Side-chain swaps in a minibinder against an antibiotic biosynthesis monooxygenase

The target was an antibiotic biosynthesis monooxygenase from Gammaproteobacteria, or possibly one domain of it. Its modelled binding site was mostly helical, with a loop and a strand alongside, and mixed exposed leucines with charged side chains.

Target sequence: MFTVMYEFVIKKGTDNSFRKAWIEHTEYIYANCGSLGSRLHTTNVGGTYVAYAQWPNRELWEETAERFHALSPGTLLEMKKYLVSSLVLRELKVCDDLFRREGGINSDTI

Starting minibinder, 92 residues: SLRVMLSYEEEMELIKETVKELIEKAKEAGFSDEEIKDIVKKWLDLFNMLPKEREEYLAKMPPKTRKIVEEYVEKYIKKVKEALAEKKKRHQ

Here is the predicted structure of the unmutated complex.
């Protein structure tokens, strides 16, 4: 499983519009491009957001990003309207996963 | 890793430039004003479509309309690639 961390710096006073556009774009790529979903975070710096996006693999993410840079879908173009900058902070691959599963009580009884 | 992409303003400028060129070419090719409005609308509609949807949309167009729409998609993509290459140089 592949993860991308994005940083978004948005235009002053556009938080609600940016978040709406980000949701629409995220749903678009989930429905149409093989994305596994994403989470958007506020940060301790006003007007700066971080997203944690999951993809099946790096190749699918990279191919999709390259297509979108060459010809932006309308959802991406709308999201760009509110951006000062966008940056890939890190590309991540899970090496160890210690997140707790829902209902893990049964694994403890063995 | 850092990735360079066009801003909204940069992309809108390239879109406007391409639409202007498309209109001029369509007039030169003998399309009516009504047909030119349709061609520009169809060209802009592609921005809201996935690659598969674009192919289906293109396939439904009259052959002369499809030809000029496809030509100006290619011209736009070339403009974007050149602009990205220049922007990447400034960030080096």
């Amino acid at each position: 499983m592949f993860t991308v961390m994005y940083e978004f710096v948005i235009k002053k006073g556009t938080d609600n519009s940016f978040r709406k556009a980000w949701i629409e774009h995220t749903e678009y790529i989930y429905a149409n491009c093989g994305s596994l979903g994403s989470r958007l975070h506020t940060t301790n710096v006003g007007g700066t957001y971080v997203a944690y996006a999951q993809w099946p693999n790096r190749e699918l993410w990279e191919e999709t990003a390259e297509r979108f840079h060459a010809l932006s879908p309308g959802t991406l173009l709308e999201m760009k309207k509110y951006l000062v900058s966008s940056l890939v902070l890190r590309e991540l691959k899970v090496c160890d996963d210690l997140f707790r599963r829902e209902g893990g009580i049964n694994s403890d009884t063995i | 890793s850092l990735r360079v992409m066009l801003s909204y303003e940069e992309e809108m400028e390239l879109i406007k430039e391409t639409v202007k060129e498309l209109i001029e070419k369509a007039k030169e090719a003998g399309f009516s004003d009504e047909e030119i409005k349709d061609i520009v609308k169809k060209w802009l509609d592609l921005f809201n479509m996935l690659p598969k949807e674009r192919e289906e949309y293109l396939a439904k167009m009259p052959p002369k309309t499809r030809k000029i729409v496809e030509e100006y998609v290619e011209k736009y993509i070339k403009k974007v690639k050149e602009a990205l290459a220049e922007k990447k140089k400034r960030h080096q």

All structures and binding effects described here were computed, not measured.

At the start, the binder's N-terminal loop reached target H69, K80, V88 and E91, while its first helix lay against target L77, K80 and K81. Binder F47, R54 and Y76 gathered around target L71. Each variant was built on the running best, initially the starting design, and compared with it. Swaps always refer to binder residues.

L6K reduced predicted binding. Binder L6 had hydrogen-bonded to target K80 through its backbone, and the variant had no reliable bound pose. Lysine could offer the same backbone bond, so the trouble may have been its positive charge near K80.

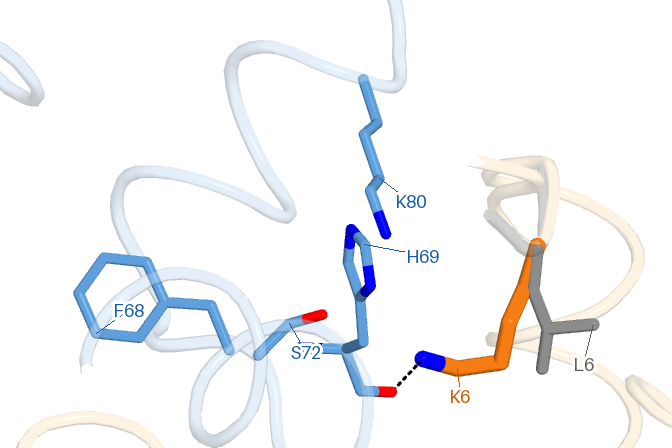
L6K with target H69, S72 and K80, showing the old side chain in gray, the new in orange and target residues in blue. Throughout, dashed lines are the polar contacts of just the one model drawn; the discussion ignores those that don't recur across predictions.

E11Q also lowered predicted binding. In the first helix, binder E11 had formed a salt bridge with target K80, hydrogen-bonded to S72 and rested against L77. Glutamine keeps the shape without the charge, so an uncompensated loss of the salt bridge was a plausible cause, though the new pose was too uncertain to confirm it.

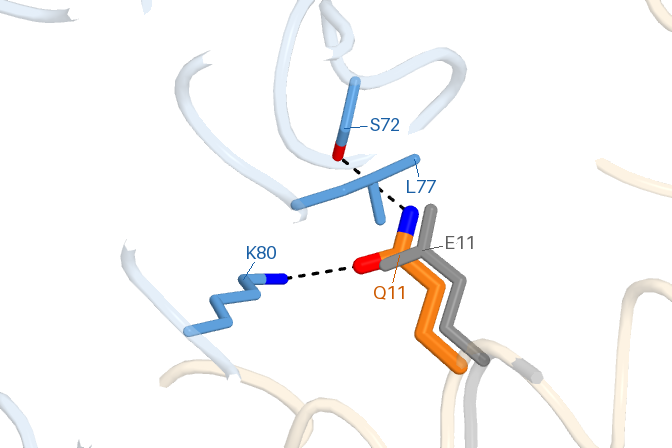
E11Q with target S72, L77 and K80.

Predicted binding fell sharply with M5R+M12E+Y76F. Binder M5 had lain against target H69 and K80, M12 had grazed L77, and Y76 had covered L71. Placing charges at two nonpolar positions may have hurt, but the complex could not be modelled with confidence and no swap was isolated.

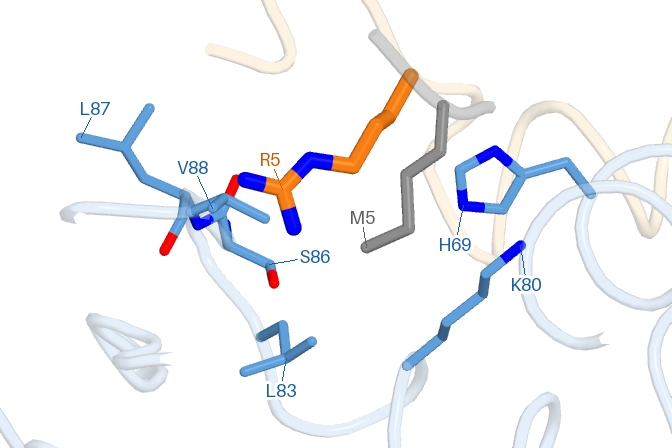
M5R laid onto the earlier design's pose, with target H69, K80 and V88.

L6M+E9N reduced predicted binding and left the binder's placement uncertain. Asparagine could not keep the salt bridge from binder E9 to target K11, although the swap at position 6, whose backbone had bonded to target K80, may also have contributed.

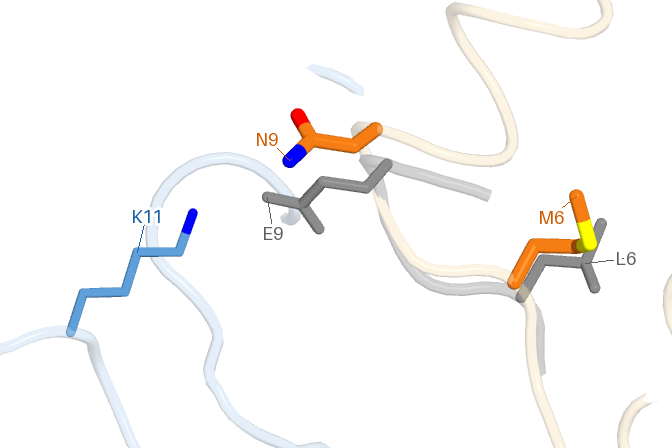
L6M+E9N with target K11.

R3K+E11R brought a large drop in predicted binding, with no dependable pose. Binder R3 had touched target V88 and paired with E91, and lysine preserved its charge. E11R reversed the charge facing target K80, making repulsion a reasonable but unproven explanation.

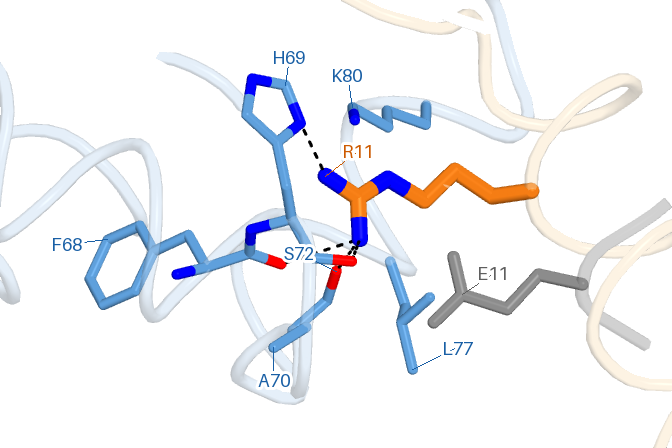
E11R with target S72, L77 and K80.

With R3A+E11Q, predicted binding was reduced. The swaps removed the charges that had paired with target E91 and K80, and no clear pose emerged. Since E11Q had already hurt alone, this said little about alanine at position 3.

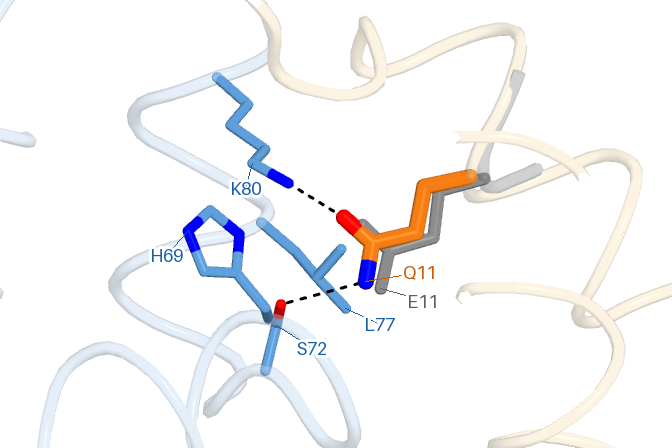
E11Q with target H69, S72, L77 and K80.

E9Y reduced predicted binding. The new contacts could not be established, but tyrosine, like asparagine, lacks a negative charge to pair with target K11. This single swap suggested that the salt bridge was useful.

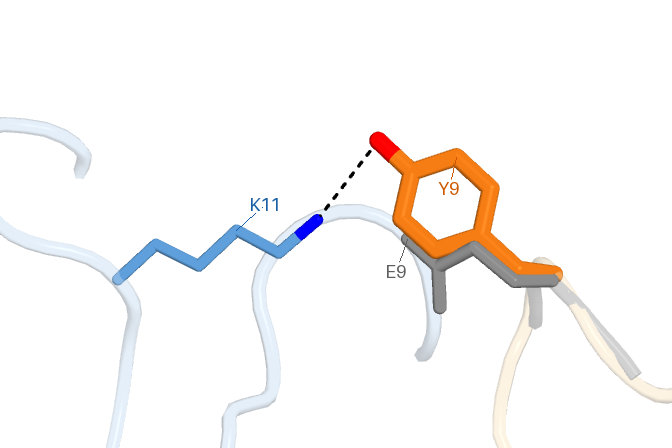
E9Y with target K11.

S1N+E11Q+L50E left predicted binding about the same and was not kept. Binder position 1 lost its hydrogen bond to target E91, and Q11 held target K80 by a hydrogen bond instead of a salt bridge. Where binder L50 had leaned on target Y28 and N32, glutamate hydrogen-bonded to Y28 and formed a salt bridge with R67. Those gains may have offset the cost of E11Q.

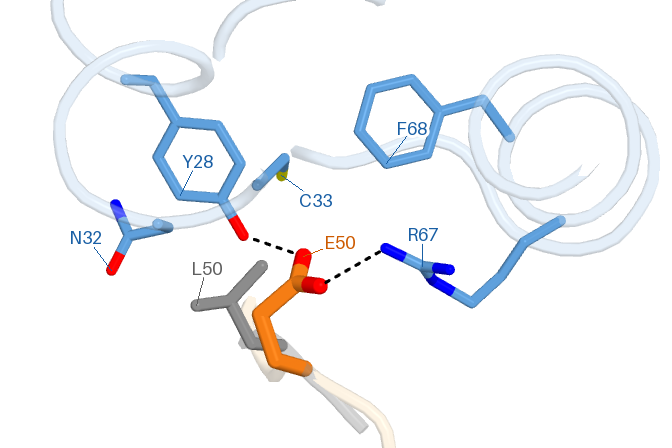
L50E with target Y28, N32 and R67.

Y76P weakened predicted binding, and the model could not place the binder reliably. Proline removed the ring that had met target L71 and, lacking a backbone amide hydrogen, may also have disturbed the binder's fourth helix.

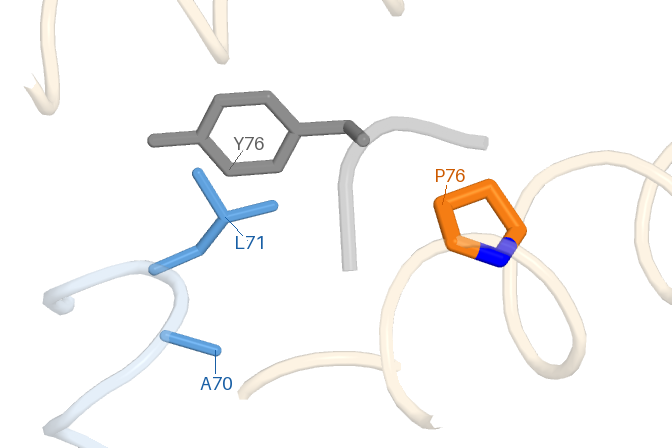
Y76P with target A70 and L71.

Predicted binding was greatly reduced by L2D+Y8E+E11S. Binder L2 had no stable partner, but Y8 had spread across target L77, K80 and K81, and E11 had paired with K80. Losing both the ring and the salt bridge may have loosened the first helix's hold, though there was no trustworthy pose to inspect.

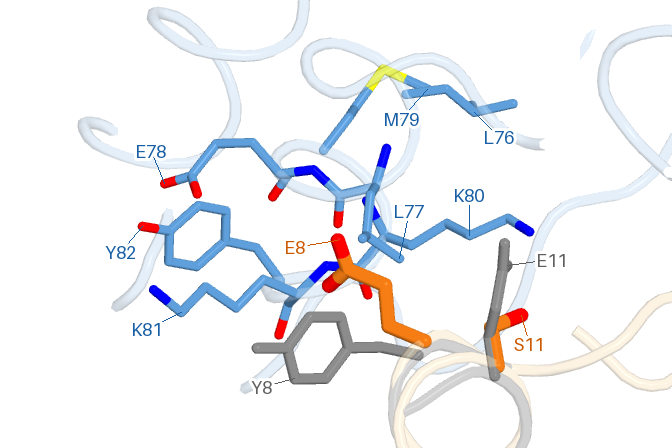
Y8E+E11S laid onto the earlier design's pose, with target L77, K80 and K81.

E11T+V73I improved predicted binding and became the running best. Binder T11 gave up the bond to target S72 but stayed against L77 and hydrogen-bonded to K80, so a charge here was not essential. Binder I73 just reached target L71, where valine had made no lasting contact, and binder N48 gained a hydrogen bond to the backbone of target G74. Neither swap could be credited alone.

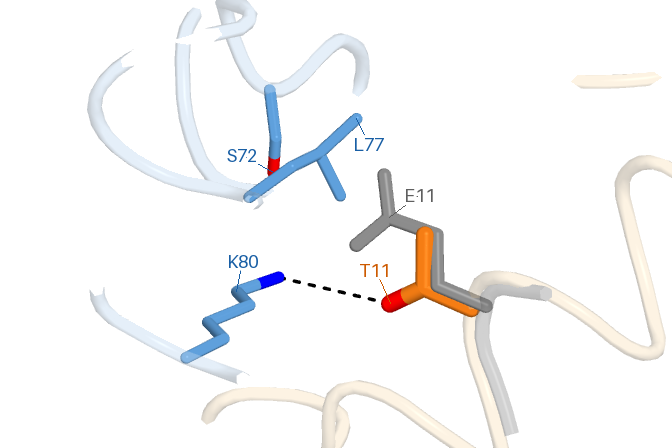
E11T with target S72, L77 and K80.

Adding E13K improved predicted binding, and it was carried forward. Neither residue at position 13 made a steady contact with the target, so direct contacts did not explain the gain. Elsewhere, binder M12 settled onto target L77 and binder N48 gained a backbone hydrogen bond to target Y28, perhaps reflecting a small shift in pose.

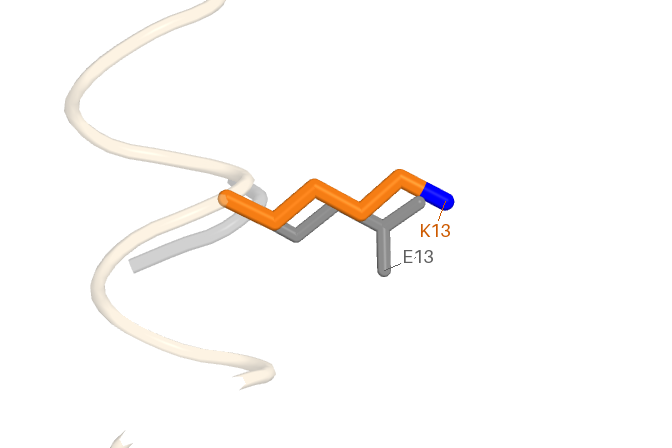
E13K, with no target residue close enough to be drawn.

Predicted binding rose with Y76H, which joined the running best. Tyrosine had pressed against target L71, whereas the smaller histidine only brushed A70 and L71. Binder I77 now met L71, suggesting that a smaller residue can help by letting its neighbour approach.

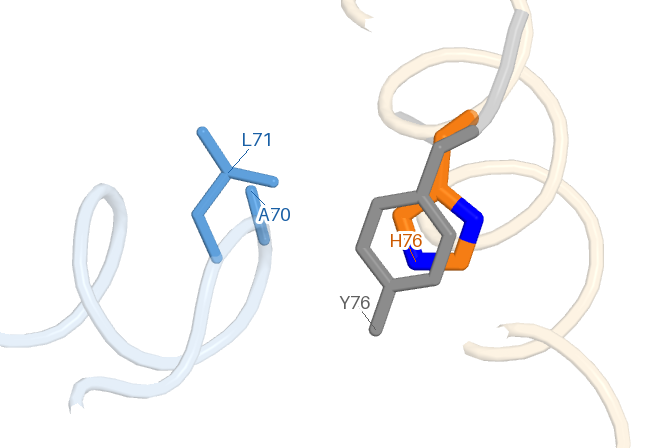
Y76H with target A70 and L71.

F47W greatly reduced predicted binding. Tryptophan kept phenylalanine's contact with target L71 and added S72, but binder M5, M12 and I73 lost their packing against target L76, L77 and L71, respectively. The larger ring probably wedged the surfaces apart, gaining locally at the expense of the wider fit.

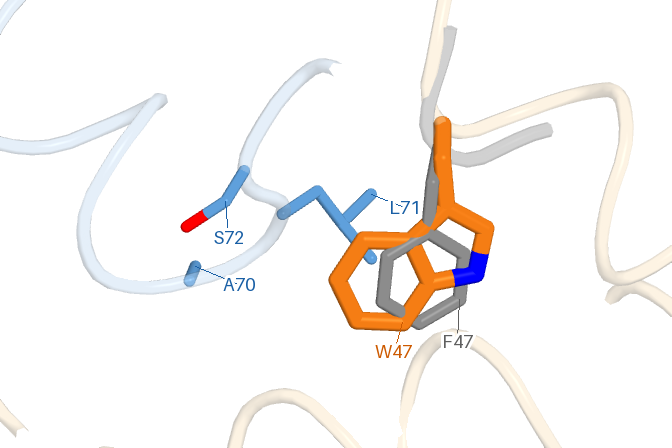
F47W with target A70, L71 and S72.

L2Q+R3L+M5N lowered predicted binding. In the running best, binder L2 had come to lie against target W61, E62 and E66, and glutamine left that patch. Binder L3 lost arginine's hydrogen bond to the backbone of target V88. Binder N5 hydrogen-bonded to target H69 but lacked methionine's contacts with L76 and K80. The new polar bond apparently could not repay the combined losses.

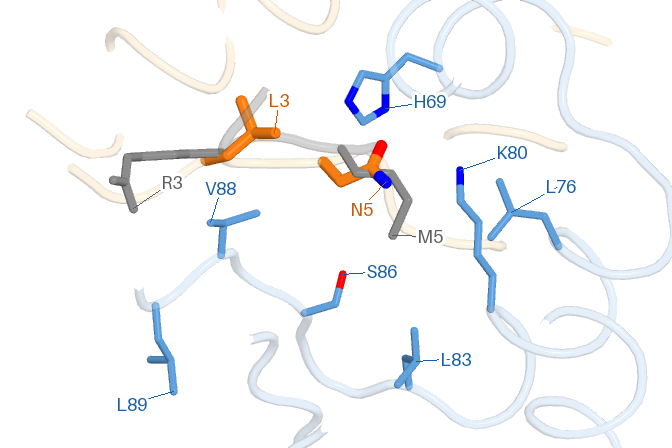
M5N+R3L with target H69, L76, K80 and V88.

R3K+L50G+K88A improved predicted binding, and all three swaps were kept. Binder K3 only skimmed the target strand around V88, where arginine had hydrogen-bonded, and G50 gave up leucine's contact with target N32. Binder position 88 had no regular partner before or after. Although binder F47 gained contact with target S72, the contacts offered no clear explanation.

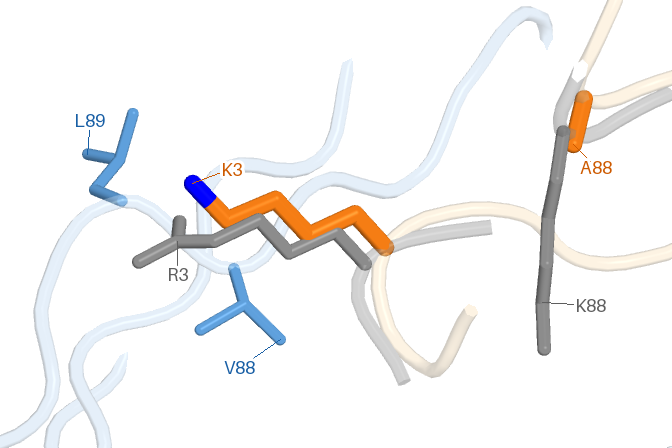
R3K+K88A with target V88 and L89.

Predicted binding declined with L2V+L6Y+L84T. Binder V2 lost leucine's packing against target W61, E62, A65 and E66. Binder Y6 kept the backbone bond to target K80 and also touched H69, while T84 replaced leucine's packing on that histidine with a hydrogen bond. Binder V80 gained contact with H69 and binder M5 lost it. Either the vacated patch or this rearrangement could have been responsible.

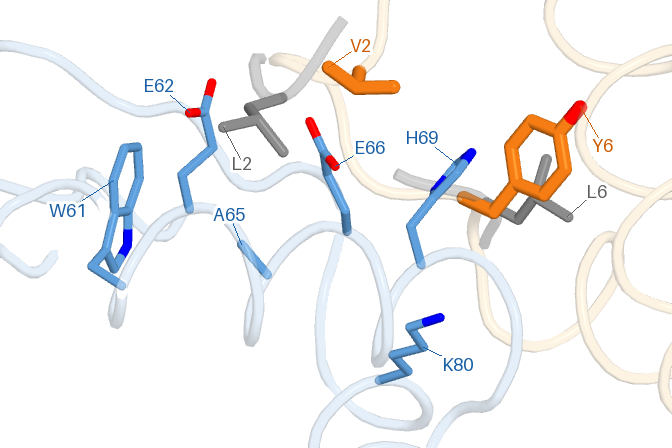
L2V+L6Y with target W61, E62, A65, E66, H69 and K80.

I73H reduced predicted binding. Histidine still lay against target L71, as isoleucine had, but binder I77 lost that leucine and binder F47 lost target S72. A polar ring seemed to fit this nonpolar cluster less well than a branched aliphatic chain.

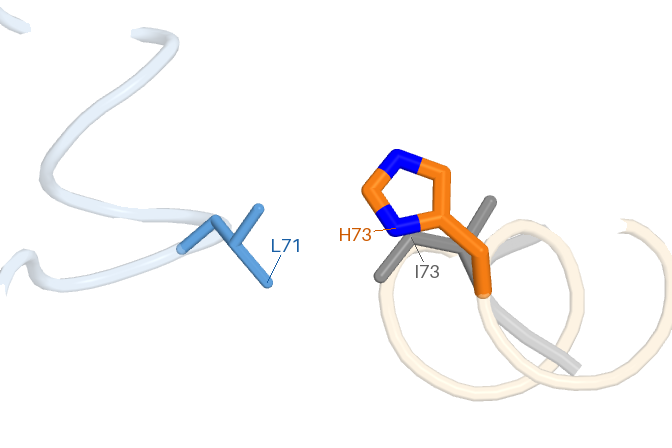
I73H with target L71.

Y8E+I77Y cut predicted binding sharply. Binder E8 retained tyrosine's contact with target L77 but not K80 or K81, while Y77 kept target A70 and traded L71 for E66. Binder I15 and F47 gained contacts, but the salt bridge to target K11 and binder V4's backbone bond to target H69 disappeared. Both variants containing Y8E fared very poorly, though neither tested it alone.

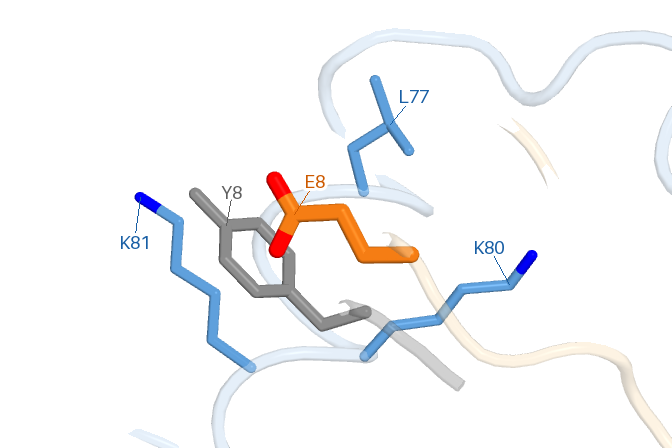
Y8E with target L77, K80 and K81.

The best design overall carried R3K+E11T+E13K+L50G+V73I+Y76H+K88A. Its predicted binding was greatly improved over the start, and its interface was modelled with confidence.

Final sequence: SLKVMLSYEETMKLIKETVKELIEKAKEAGFSDEEIKDIVKKWLDLFNMGPKEREEYLAKMPPKTRKIVEEYIEKHIKKVKEALAEKAKRHQ

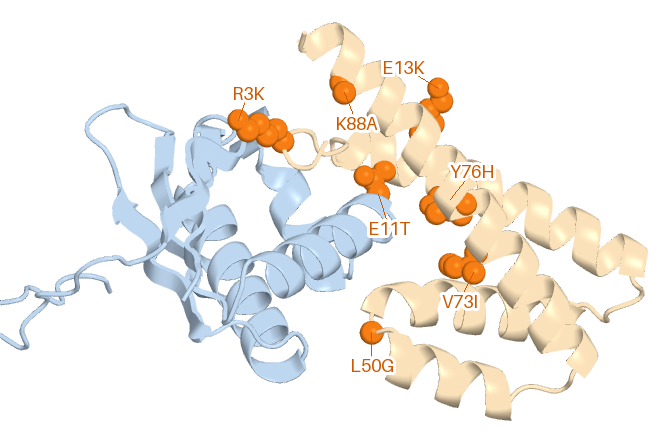
The final complex, with the target in pale blue, the binder in pale orange and side chains that differ from the start as orange spheres.

For this target, the predictions favored closely fitted nonpolar side chains around its exposed leucines. At target L71, that meant phenylalanine at binder position 47 and isoleucines at 73 and 77, with histidine preferred to tyrosine at 76. Around target L77 and K80, the favored design used an aromatic Y8, a nonpolar M12, a small hydrogen-bonding T11 and the backbone of L6, while an acidic E9 paired with target K11. In the binder's N-terminal loop, hydrophobic L2 covered the target helix from W61 to E66, and M5 reached target H69, L76 and K80. The predictions also preferred lysine to glutamate at binder position 13, outside the contact surface.

Single swaps argued against lysine at binder position 6, tyrosine at 9, glutamine at 11, tryptophan at 47, histidine at 73 and proline at 76. With less certainty, combined swaps argued against shortening L2, making positions 2 or 5 polar, replacing the ring at 8 with an acid, or placing a positive charge at 11 opposite target K80.